The target was a glyoxalase-like domain protein from Sphingomonadaceae.

Target sequence: MLDYSKVFHTGVLVPDLDEAMAFYARTLGLKFAEPFTLEAFPVWTPEAGLKTITNRFTISCEGPVRLELQQGEAGSFFDAAASRGDHVGLWVDEVAGTVDDLTAQGWSVIAAGAAPEERWGPFAYVRPAGGGMVVELASSMLRPAFERWWQGGPLTLD

Starting minibinder sequence: SRELTREEKAARIERLLRKLRRVLGDNSDLLTPDQRAHLASLIEAVAAAADPDQDDSGFLILMLAGLGVIEAIVYHANKARRARAQ

All structures and binding outcomes reported here were computed, not measured.

## Design 1: R12I

Arg12, in binder helix 1, hydrogen-bonded to the target's Thr156 and Leu157 backbone and formed a salt bridge with Asp158. When R12I was introduced, the prediction was a large impairment of binding. No reliable pose emerged, possibly because isoleucine could not replace these polar links to the target's C-terminal tail.

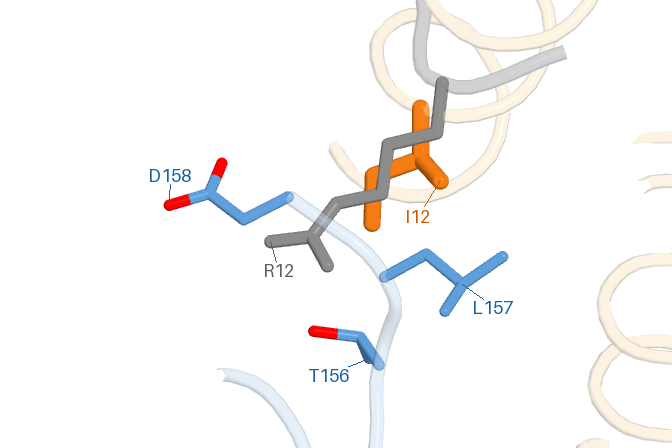
R12I beside target Thr156, Leu157 and Asp158, with the old side chain in gray, the new one in orange and target residues in blue. In every panel, a dashed line is a polar contact in that particular model; the description keeps to bonds found in a majority of the models.

## Design 2: S57P

Ser57, early in binder helix 3, hydrogen-bonded to the target backbone at Thr37 and Glu39. For this binder, S57P was predicted to hinder binding severely. The complex could not be modelled with confidence. Proline lacks both a hydroxyl and a backbone NH, so it probably could not maintain these bonds.

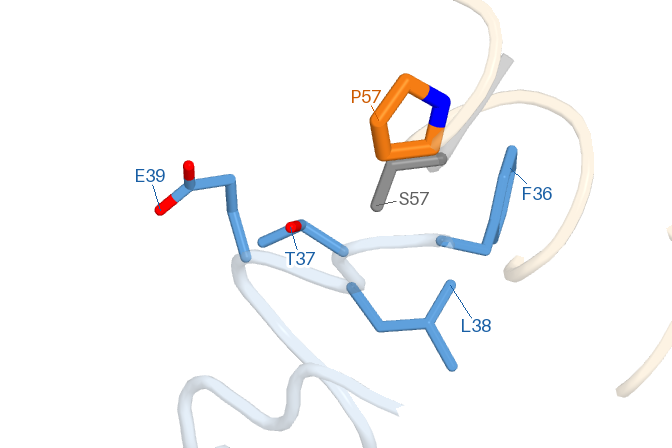
S57P beside target Phe36, Thr37, Leu38 and Glu39.

## Design 3: L60M

Leu60, in binder helix 3, lay against the target's Phe36, Leu38, Leu155 and Leu157. The computed binding verdict for L60M was an improvement. Methionine kept those partners and also reached Thr156, while binder Leu64 gained contact with Leu157 and binder Ile61 lost Leu38. The longer, more flexible side chain may have fitted this hydrophobic patch better. This design became the running best.

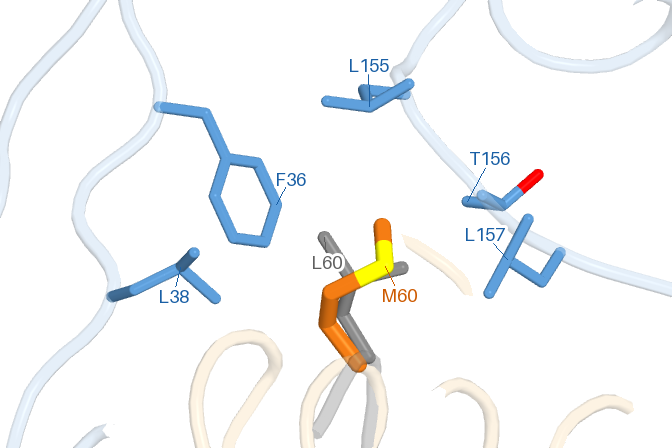
L60M beside target Phe36, Leu38, Leu155, Thr156 and Leu157.

## Design 4: M63L and E71A

In binder helix 3, Met63 touched the target's Leu157 and Asp158. Glu71 hydrogen-bonded to target Ser139 and the Val95 backbone, and rested against Val95 and Met141. Together, M63L and E71A seemed to diminish predicted affinity sharply. No dependable pose was found. Alanine's inability to make the glutamate's hydrogen bonds was a plausible cause, although M63L may have contributed.

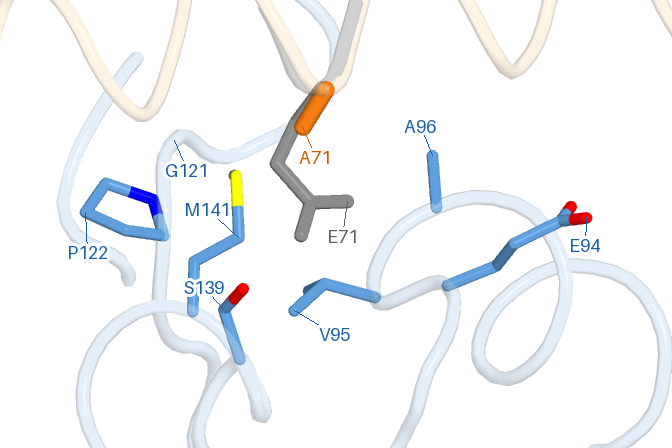
E71A, laid onto the earlier design's pose, near target Val95, Ser139 and Met141.

## Design 5: L4M and E71N

Leu4, in the binder's N-terminal loop, touched target Thr156, and Glu71 bridged target Val95 and Ser139. With L4M and E71N, predicted binding weakened. Met4 retained Thr156, but binder Ser1 lost target Gly153 and Pro154. Asn71 gave up the glutamate's contacts and bonded to the target's Gly121 backbone instead. It may have been too short to span the original partners, though its effect was not isolated.

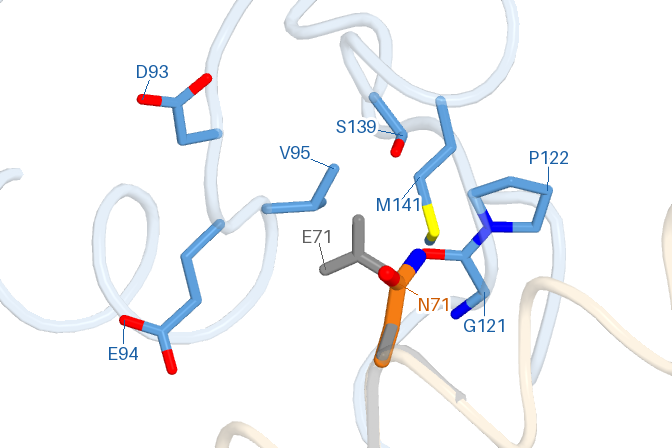
E71N near target Val95, Gly121, Ser139 and Met141.

## Design 6: M63S and E71H

Binder Met63 lay along target Leu157 and Asp158, and Glu71 engaged Val95, Ser139 and Met141. When M63S and E71H were introduced, modelled binding was greatly impaired. Ser63 touched only Leu157. His71 kept Ser139 and Met141 and added Pro122, but lost Val95. Binder Met60 also lost Leu155 and Thr156, and Arg12 approached the like-charged target Arg148. Both the missing Val95 bond and a looser hold on the tail may have mattered.

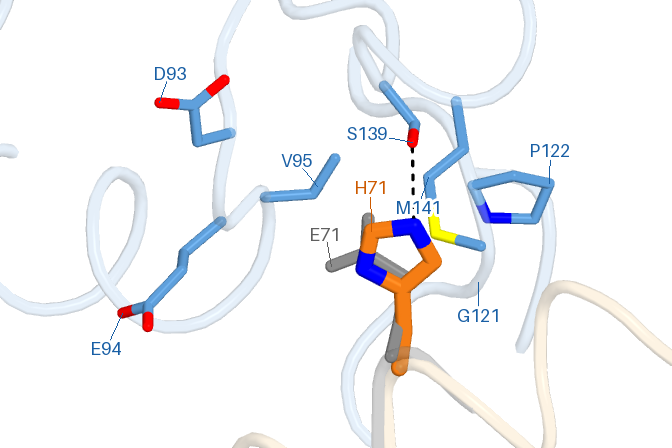
E71H near target Val95, Pro122, Ser139 and Met141.

## Design 7: R12Y

Binder Arg12 still held target Thr156, Leu157 and Asp158 through hydrogen bonds and a salt bridge. R12Y was predicted to hinder binding substantially. Tyrosine lay against the same residues and kept the Thr156 hydrogen bond, but lost the Leu157 backbone bond and the salt bridge. As with isoleucine, this suggested that nonpolar contact could not replace arginine's polar interactions at this stage.

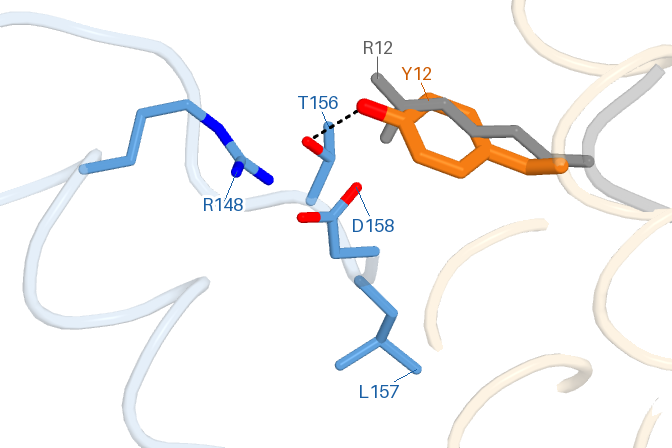
R12Y near target Arg148, Thr156, Leu157 and Asp158.

## Design 8: L42R and M63Q

Leu42, in binder helix 2, rested against target Glu118, while Met63 touched Leu157 and Asp158. The predicted verdict for L42R with M63Q was improved binding. Arg42 formed a salt bridge with Glu118 and a hydrogen bond to its backbone. Gln63 hydrogen-bonded to Thr156 and the Leu157 backbone, while binder Arg12 traded its Thr156 bond for simple contact. Both substitutions gave polar target groups a complementary partner, so neither could be credited alone. The pair was carried forward in the running best.

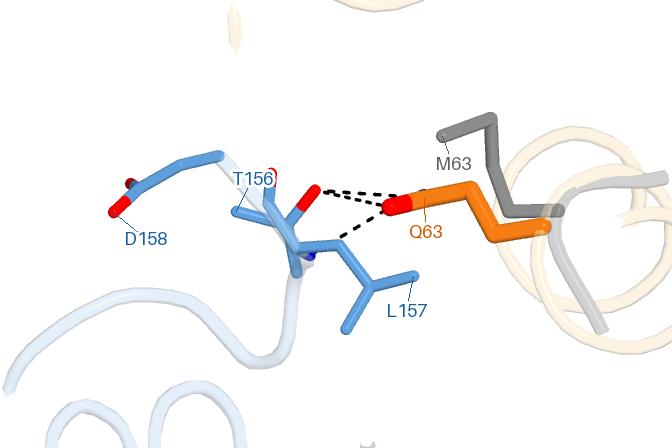
M63Q beside target Thr156, Leu157 and Asp158.

## Design 9: R2N and R15V

Arg2, in the binder's N-terminal loop, formed a salt bridge with target Glu34, and Arg15, in helix 1, bonded to the Asp158 backbone. R2N and R15V seemed to leave predicted affinity intact. Asn2 had no consistent partner and Val15 only grazed Asp158, suggesting that the lost interactions were peripheral. The running best was unchanged.

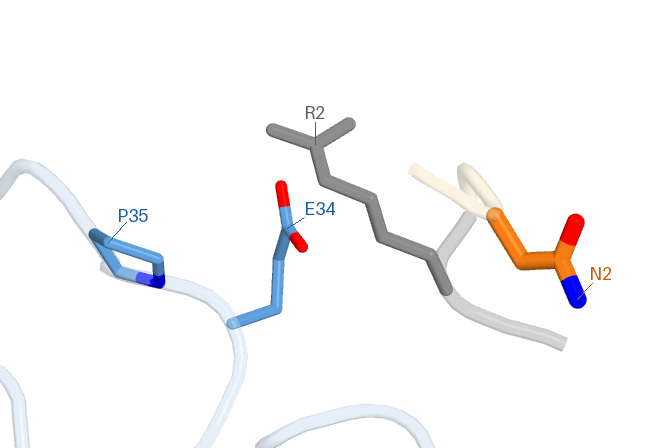
R2N near target Glu34 and Pro35.

## Design 10: E71Y and Y75D

Binder Glu71 bonded to target Val95 and Ser139. One turn further along helix 3, Tyr75 covered target Ala96, Gly97, Asp100 and Arg119, and hydrogen-bonded to Asp100. With E71Y and Y75D, computed binding weakened greatly. Tyr71 remained against Ser139 and Met141 but exchanged the original hydrogen bonds for one to the Asp93 backbone. Asp75 made only a salt bridge with Arg119. That bridge, and another between binder Arg82 and target Glu94, apparently could not offset the losses at the substituted positions.

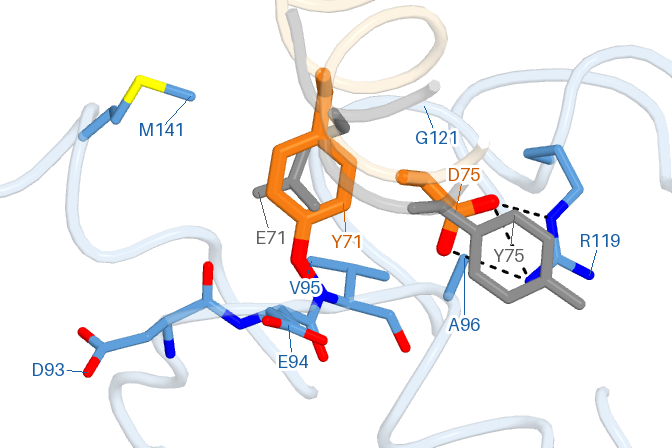
E71Y and Y75D near target Asp93, Val95, Ala96, Arg119 and Met141.

## Design 11: Q54M and N78R

Gln54, in a binder loop, had no stable target contact, and Asn78, in helix 3, hydrogen-bonded to target Glu94. When Q54M and N78R were introduced, predicted binding was essentially unchanged. Met54 likewise found no partner, while Arg78 formed a salt bridge with Glu94. One polar link appeared to stand in for another, and neither substitution was retained.

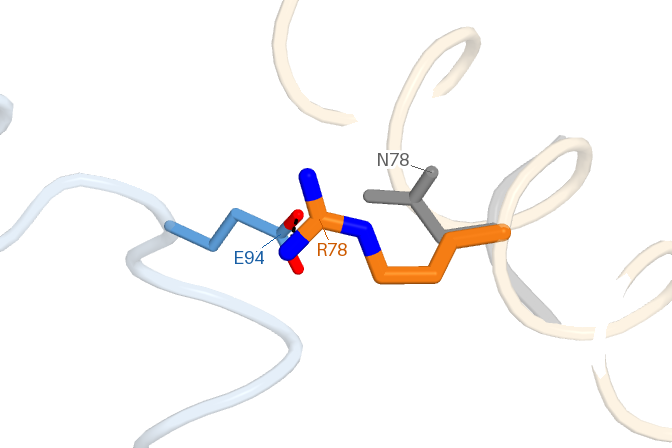
N78R beside target Glu94.

## Design 12: R12I and I61E

Binder Arg12 now touched target Thr156 and bonded to the Leu157 backbone, without its earlier salt bridge. Ile61, in helix 3, lay against target Phe41. For this binder, R12I with I61E was predicted to be binding-neutral. Ile12 only brushed the tail, while Glu61 touched Leu38 and Ala40 and bonded to the backbone of Glu39 and Ala40. The contrast with Design 1 may have arisen because Gln63 now secured the tail, because Glu61 compensated, or both. The running best stood.

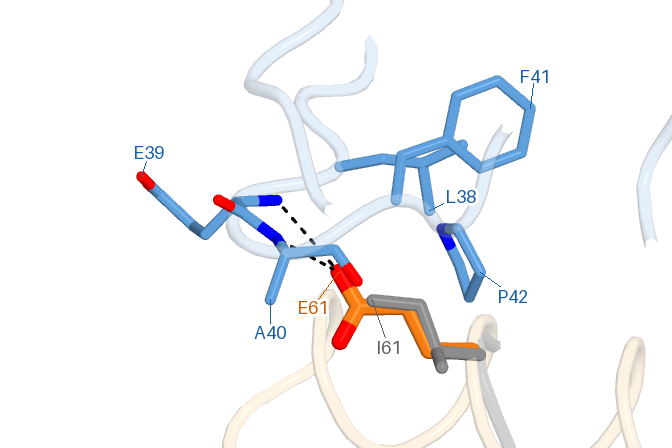
I61E beside target Leu38, Glu39, Ala40, Phe41 and Pro42.

## Design 13: M60N and L67V

In binder helix 3, Met60 contacted target Phe36, Leu38 and Leu155, and Leu67 sat among Pro122, Met141, Leu142 and Leu157. The modelled verdict for M60N with L67V was steady binding. Asn60 kept Phe36 and Leu38 and bonded to the Leu155 backbone, while Val67 lost only Leu157. The new hydrogen bond may have offset the reduced hydrophobic contact. Neither substitution was carried forward.

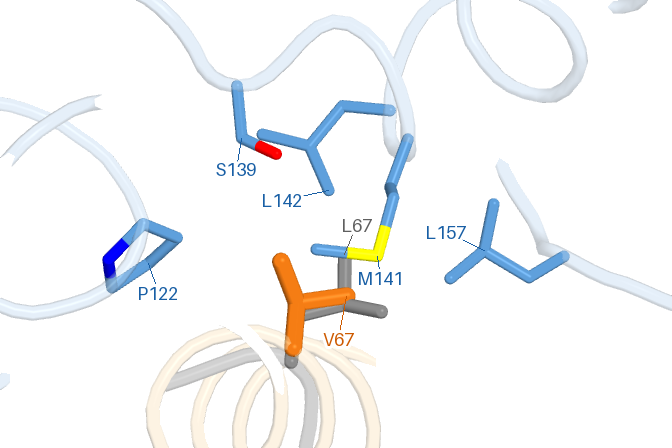
L67V near target Pro122, Met141, Leu142 and Leu157.

## Design 14: N78F

Binder Asn78 hydrogen-bonded to target Glu94. N78F seemed to diminish predicted affinity markedly. Phenylalanine made little contact with Glu94, and binder Val74 lost it too, although binder Lys79 gained a salt bridge with target Asp100. Because arginine had been tolerated here, the acidic Glu94 probably needed a polar partner.

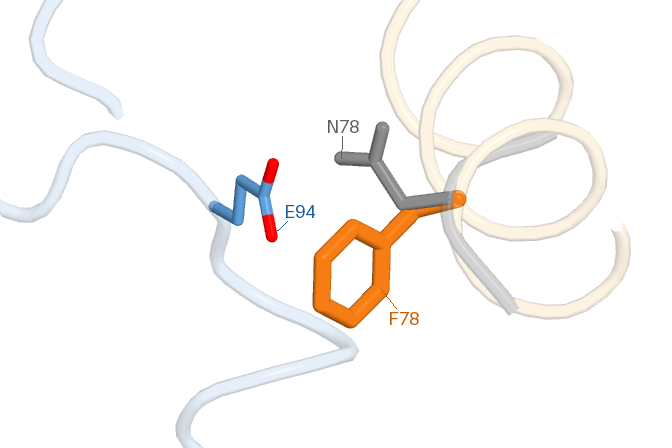
N78F beside target Glu94.

## Design 15: L67I

Binder Leu67 occupied the hydrophobic patch formed by target Pro122, Met141, Leu142 and Leu157. With L67I, predicted binding held steady. Isoleucine kept the same partners, consistent with a site that accepted various branched aliphatic side chains. The substitution was not retained.

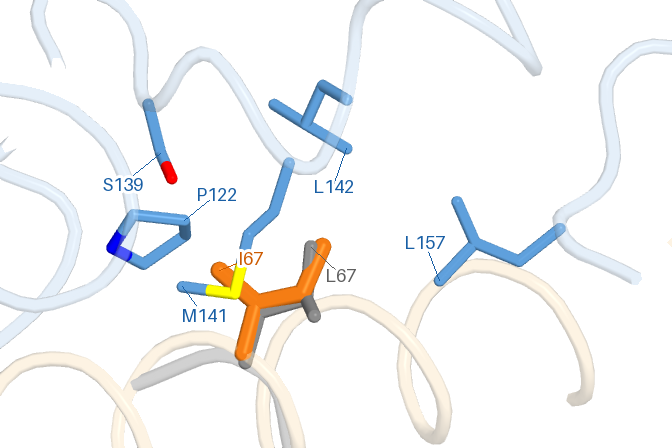
L67I near target Pro122, Met141, Leu142 and Leu157.

## What the predictions favored

The best overall was Design 8, which carried L42R, L60M and M63Q. Its interface was modelled with confidence, and its predicted binding was far better than that of the starting design.

Final sequence: SRELTREEKAARIERLLRKLRRVLGDNSDLLTPDQRAHLASRIEAVAAAADPDQDDSGFMILQLAGLGVIEAIVYHANKARRARAQ

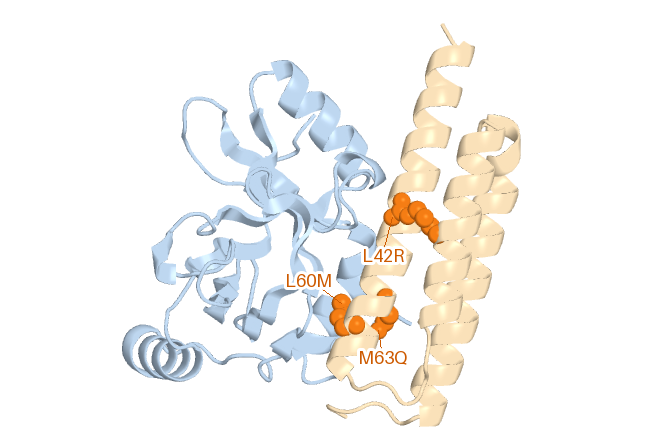
The final complex, with the target in pale blue, the binder in pale orange and side chains that differ from the start as orange spheres.

The predictions favored a binder whose helix 3 carried a hydrophobic face bordered by polar anchors. Methionine at binder position 60 suited target Phe36, Leu38 and Leu155 better than leucine, although asparagine was tolerated alongside Val67. Position 67 accepted branched aliphatic side chains against target Pro122, Met141 and Leu142.

Among the binder's polar anchors, the models favored Ser57 against the target backbone at Thr37 and Glu39, and a hydrogen-bond donor or positive charge at position 78 facing Glu94. They also favored Arg42 opposite target Glu118 together with Gln63 on the tail, where binder Arg12 had been critical before that pair arrived. Glu71, bridging target Val95 and Ser139, and Tyr75, bonded to Asp100, appeared worth keeping. Every design that replaced either was predicted to bind less well, although neither was changed alone. Binder positions 2, 15 and 54 appeared permissive.

The predictions argued against proline at binder position 57, phenylalanine at 78, and removing Arg12 without other polar support at the interface.